# A minibinder on the surface of a YCII-related domain

The surface covered by this 63-residue minibinder was part helix, part strand. It belonged to a YCII-related domain-containing protein from Actinomycetes, whose helices presented aromatic, aliphatic and charged side chains beside strands containing glycine and alanine. All structures here are computed, and each statement about binding rests on scoring a modelled interface, with nothing measured.

Target sequence: MKYLILIQSNPQSLAVWETLTEQQRTDFGLGHLRLTEEMRETGVLVASEGLGDPALATQVSVRDGETITSDGPFAEVKEHLAGFYLIDVADLGEAVAWAAKTPDAAYTRVEVRPVLDMSGWEF

Starting binder: MSRRERLARRLLQAIQMAYMGLTGSNEISKSELKLYYDAVFDEDEMSFEEFVELAKRRFIVTD

This is the structural model for those sequences.
């Protein structure tokens, strides 16, 4: 079963960052490397990526067949998806165990969300 | 892709995940990159200059 481990950026996470020493920031990044390598060695990692700055986002909608774009995030949005791990594990309990190993879980929090697998649907 | 290049890309991906998770920014200084580089590589495997060029594909690298 596939799960996303979602890493969010918000004012609280920025405040945490500003409290970290240079060594703690380095260890935070190396912690992600070690976790990713462990996921690969175990065979559970499907994909992982960090996302670009929300200021680089483009909003897209369609009205009467016309594509409309707007740069940047909505001004009111304070929480942005910063990155993800996509993992293939037996159940939610395993997904949570992997999420607990993220450096982010120790300082802020991460979200685990199941991915719908439509490839095995019976009709 | 070589083993050293694959390791460098994995390191940079991990840094990007970490920095975006806390700051929401893709900026990183050369001094910060040097700390990561020194933790992972010997100069025989990849030069720091080569590592910085790979980093520029994912980051705005500052001095």
């Amino acid at each position: 079963m596939k799960y996303l481990i979602l890493i969010q950026s918000n004012p609280q996470s920025l405040a945490v960052w500003e409290t970290l020493t240079e060594q703690q920031r380095t260890d935070f990044g190396l912690g992600h490397l070690r976790l990713t390598e462990e996921m690969r060695e175990t065979g559970v990692l499907v994909a992982s990526e960090g996302l670009g700055d929300p200021a680089l986002a483009t909003q897209v909608s369609v009205r009467d067949g016309e594509t409309i774009t707007s740069d940047g995030p909505f001004a009111e949005v304070k929480e942005h998806l910063a990155g993800f791990y996509l993992i293939d594990v037996a159940d939610l309990g395993e997904a949570v165990a992997w999420a607990a190993k993220t450096p982010d879980a120790a300082y802020t929090r991460v979200e685990v969300r199941p991915v719908l697998d439509m490839s095995g649907w019976e009709f | 892709m070589s083993r050293r290049e694959r390791l460098a890309r994995r390191l940079l991906q991990a840094i990007q995940m970490a920095y975006m998770g806390l700051t929401g920014s893709n900026e990183i200084s050369k001094s910060e990159l040097k700390l990561y580089y020194d933790a992972v590589f010997d100069e025989d495997e990849m030069s720091f200059e080569e590592f910085v060029e790979l980093a520029k594909r994912r980051f705005i690298v500052t001095d």

The binder's first helix lay across both parts, touching target residues such as W17, F28, H32 and Y85. Its second helix met the target between E22 and L30, and its third reached target E49. A script chose the mutations, applying each to the baseline, the best design so far.

## Helices 2 and 3

Step 1 made S31T in binder helix 2, where serine only grazed target E22. Predicted binding was essentially unchanged, and the baseline stood. Threonine was just as peripheral, so its extra methyl probably had little to rest against. Elsewhere, binder Q13 gained contact with target E49.

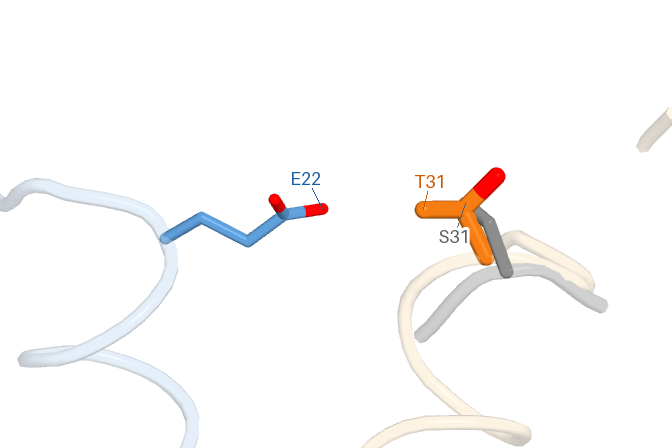
Binder mutation S31T beside target E22, with the old side chain gray, the new one orange and the target blue. Only one of the repeated predictions is pictured each time, with dashes for its possible hydrogen bonds; the description keeps to bonds found in a majority of the models.

In step 2, A39K replaced a binder alanine resting on target L30. The score put the two designs about level, so alanine stayed. Lysine reached target T26 as well as L30, but the cost of ordering a flexible side chain may have offset that contact.

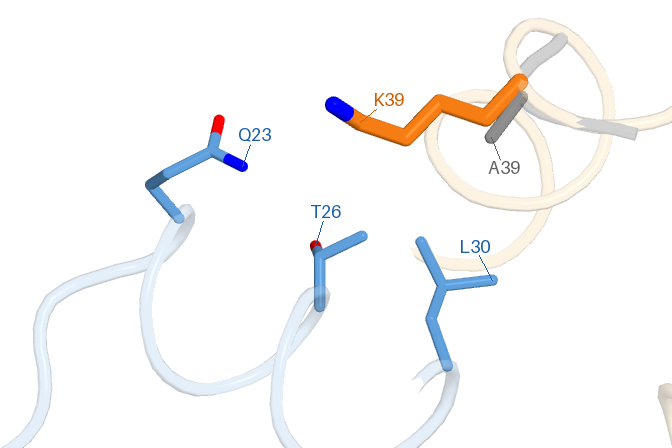
Binder mutation A39K with target Q23, T26 and L30.

Step 3, R58F, changed the helix 3 arginine that formed a salt bridge with target E49. Predicted affinity hardly moved, and the mutation was set aside. Phenylalanine found no consistent partner, and binder M20 lost contact with target L51. The bridge apparently contributed little, as is common when water competes for the charges.

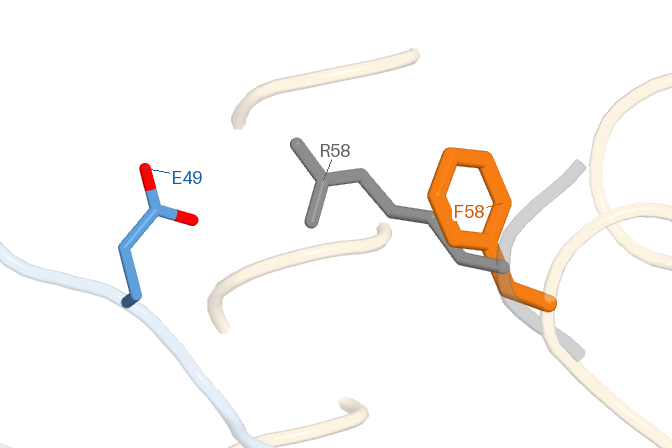
Binder mutation R58F near target E49.

## Along helix 1

Binder Q16 lay against target G50, and step 4 tried Q16L. This left predicted binding much the same, and glutamine was retained. Leucine covered the same glycine, suggesting that the contact did not depend on an amide.

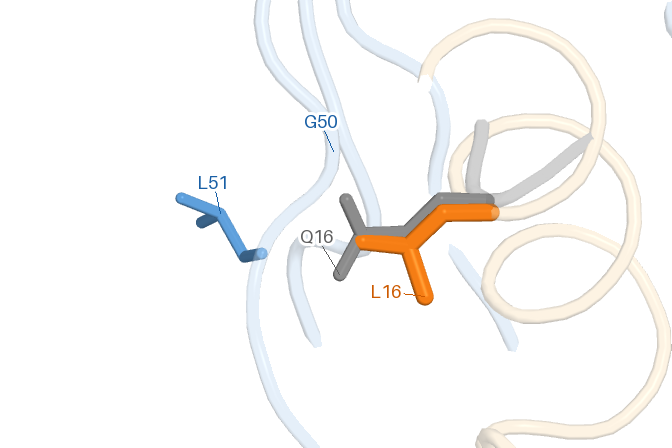
Binder mutation Q16L with target G50 and L51.

Step 5 introduced M20L where the binder's methionine touched target L51, G52 and A82. Neither design was clearly superior by the score, so the baseline held. Leucine kept those partners, and either hydrophobic shape seemed to suit the patch.

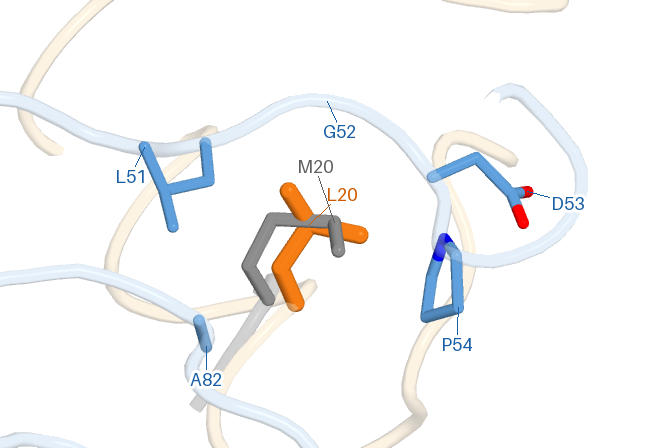
Binder mutation M20L among target L51, G52, D53, P54 and A82.

With L11I, step 6 altered a binder leucine that leaned on target L33. Predicted binding was about unchanged, and leucine remained. The isoleucine variant could not be placed reliably, so its contacts offer no explanation.

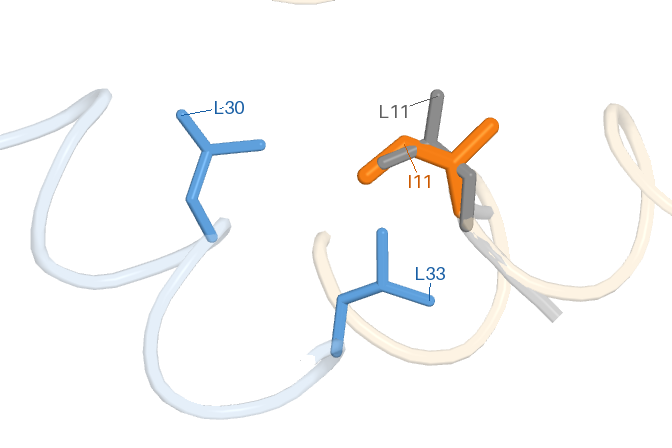
Binder mutation L11I near target L30 and L33.

## Helix 2 opposite target E22

Step 7 made E32M at a binder glutamate that only brushed target W17 and E22. Predicted binding improved, and this design became the baseline. Methionine settled against target E22 and R25. It probably used the hydrocarbon portions of those side chains, while also removing a negative charge from beside E22.

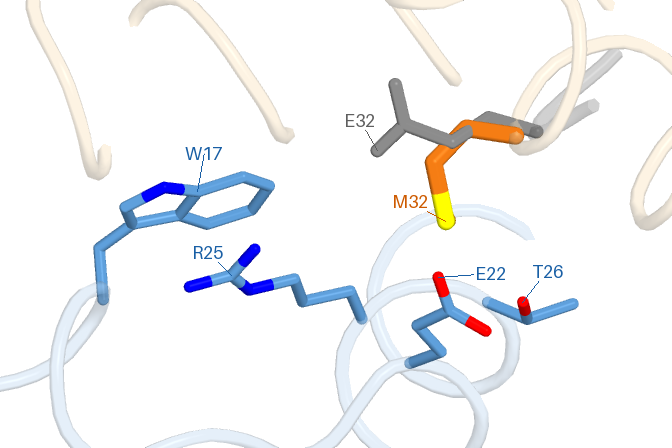
Binder mutation E32M with target W17, E22, R25 and T26.

One helical turn along, binder L35 rested on target E22, and step 8 tried L35R. Predicted affinity was higher, so the mutation was carried forward with E32M. Arginine preserved the packing, formed a salt bridge with E22 and hydrogen-bonded to target Q23, while binder M32 gained contact with target T26. A long, positive side chain seemed a closer match for this acidic, polar patch.

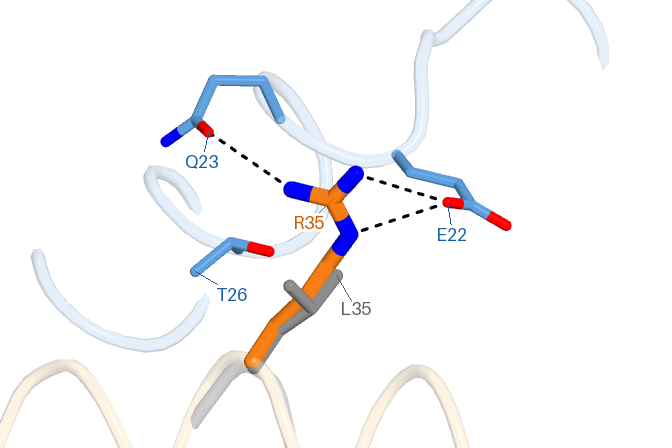
Binder mutation L35R with target E22, Q23 and T26.

## Contacts with the target's helices

Step 9, A14K, changed a helix 1 alanine that sat against target H32 and L33. The variant was far inferior by the score and was dropped. No dependable bound arrangement emerged. Lysine may have been too large for the space, though there were no reliable contacts to confirm this.

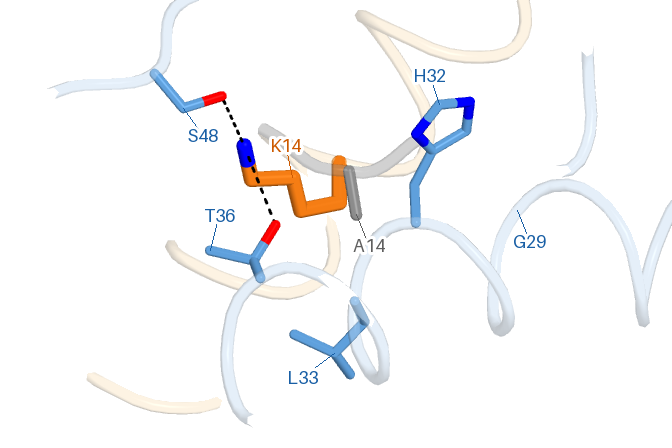
Binder mutation A14K among target G29, H32, L33, T36 and S48.

Step 10 made L22M. The binder's leucine touched target S13, W17 and F28, and its backbone hydrogen-bonded with target S13 and L14. Predicted binding improved greatly, and L22M joined the baseline. Methionine kept these interactions and extended to target V16 and T108, probably because its longer, unbranched chain could follow the surface further. Binder T23 also gained contact with target L14, whereas binder Q16 lost a hydrogen bond to the target L51 backbone and binder M17 lost contact with target G50.

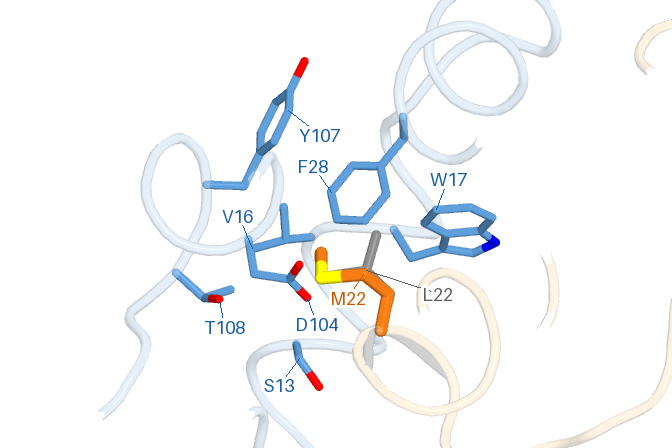
Binder mutation L22M with target residues including S13, V16, W17, F28 and T108.

In step 11, S31K revisited the binder serine at the fringe of target E22. There was no appreciable change in predicted affinity, and serine stayed. Lysine lay against E22 and formed a salt bridge with it, and binder M17 regained target G50. With binder R35 already paired to E22, another positive charge may have had little to add.

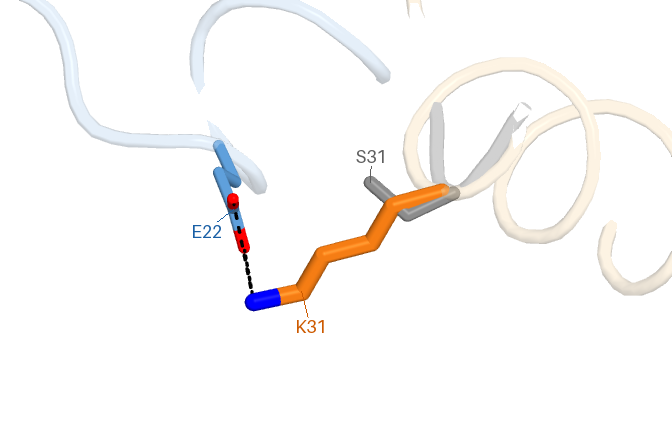
Binder mutation S31K beside target E22.

## The middle and end of helix 1

Step 12 put M17I at a binder position that spanned target I7, H32, E49, G83 and Y85. Predicted binding came out roughly unchanged, and methionine was kept. Isoleucine touched only H32 and E49. The contacts do not explain why this smaller footprint cost so little.

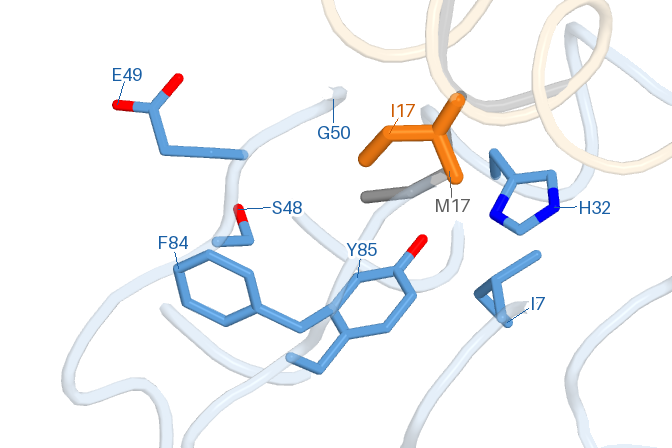
Binder mutation M17I with target residues including I7, H32, E49 and Y85.

Binder T23 rested on target L14 and W17 when step 13 tried T23L. Predicted affinity was lower, and the baseline stood. Leucine held W17 but lost L14. Its greater bulk, or its lack of a hydroxyl, may have suited the end of the helix poorly.

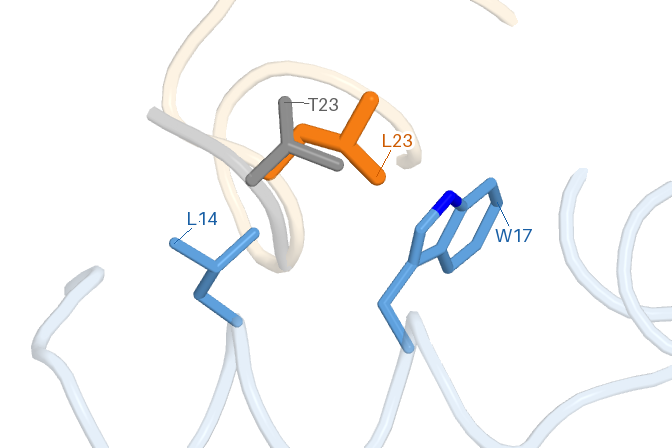
Binder mutation T23L with target L14 and W17.

Step 14, A14V, returned to the binder alanine facing target H32 and L33. This sharply reduced predicted binding, and alanine remained. Valine touched the same residues, but binder R10 lost its packing against target R40, and binder M17 exchanged target E49 for G50. Even modest extra bulk appeared to disturb the seating of the helix.

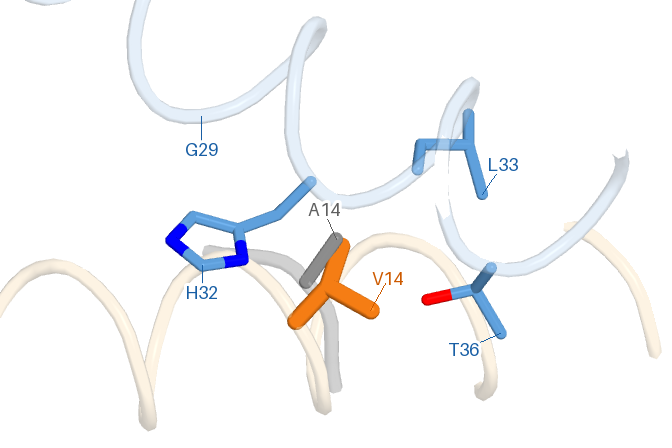
Binder mutation A14V with target G29, H32, L33 and T36.

Step 15 tried A14Q at that same contact with target H32 and L33. By the score it was far inferior, and it was discarded. Glutamine kept both partners and added packing and a hydrogen bond with target T36. Binder L11, M17 and G21 gained interactions with target L33, G50 and S9 respectively, while binder R10 again lost its packing on target R40. Since charged, hydrophobic and polar replacements all fared badly, size was the likeliest shared problem, and added contacts did not make up for it.

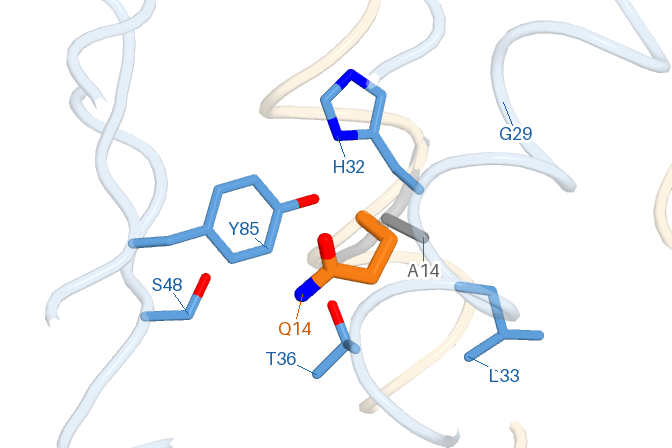
Binder mutation A14Q with target residues including H32, L33 and T36.

In step 16, T23S trimmed a methyl from the binder threonine touching target L14 and W17. Predicted binding held about steady, so threonine stayed. Serine, like leucine, contacted only W17. Losing L14 was therefore unlikely to explain the leucine result alone, and small size or a hydroxyl probably mattered more.

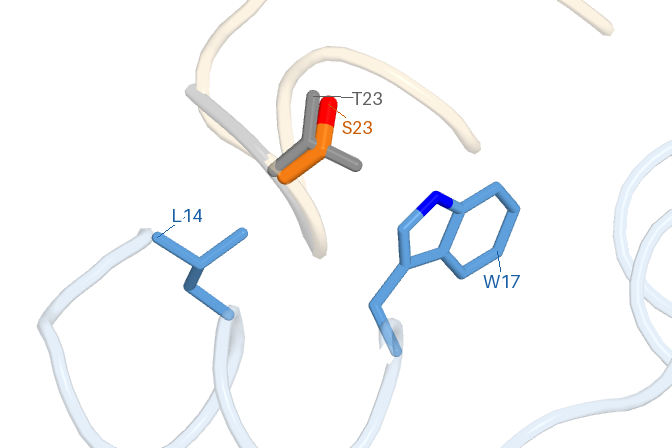
Binder mutation T23S with target L14 and W17.

Step 17 made G21L at a binder glycine whose backbone hydrogen-bonded to target S13. Predicted affinity was much lower, and glycine was retained. Leucine pressed against target I7, H32, A82 and G83, but the hydrogen bond disappeared. Binder M17, M20 and M22 lost target G83, A82 and T108 respectively, although M17 gained target S48. The new side chain probably acted as a wedge, displacing its neighbours.

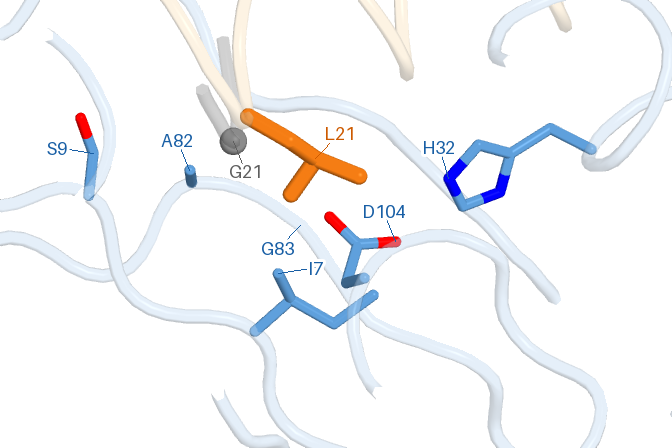
Binder mutation G21L among target I7, S9, H32, A82, G83 and D104.

## The interface as a whole

The best design combined E32M, L35R and L22M, and its predicted binding was greatly improved over the start, with a confidently modelled interface.

Final binder: MSRRERLARRLLQAIQMAYMGMTGSNEISKSMLKRYYDAVFDEDEMSFEEFVELAKRRFIVTD

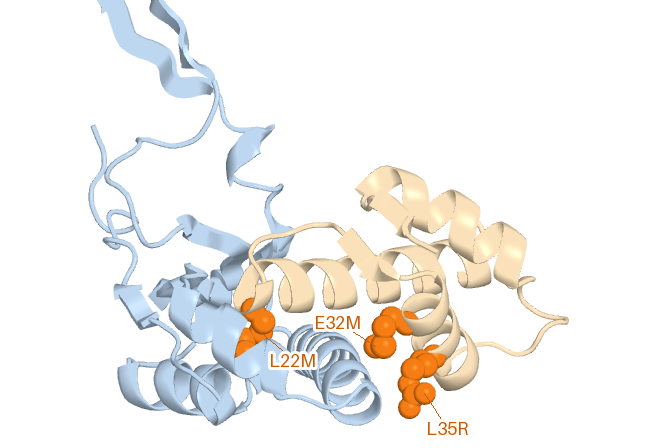
The final complex, with the target pale blue, the binder pale orange and the side chains changed by L22M, E32M and L35R as orange spheres.

The predictions favor a binder whose first helix sits close to the target, with alanine at position 14 and glycine at 21. Beside these, they favor a flexible, hydrophobic methionine at 22, reaching target V16, W17, F28 and T108, and a small hydroxyl-bearing residue at 23. Binder positions 17 and 20 cover the target's strands, and each tolerated the other hydrophobic residue tried. On helix 2, methionine at 32 and arginine at 35 suit the surface around target E22, while binder Y36, never varied, lies across target T26, G29 and L30.

Lysine at binder position 31 or 39 offered no clear predicted benefit. The changes to avoid are leucine at 23 and, above all, added bulk at 14 or 21, even when the larger side chain makes new contacts.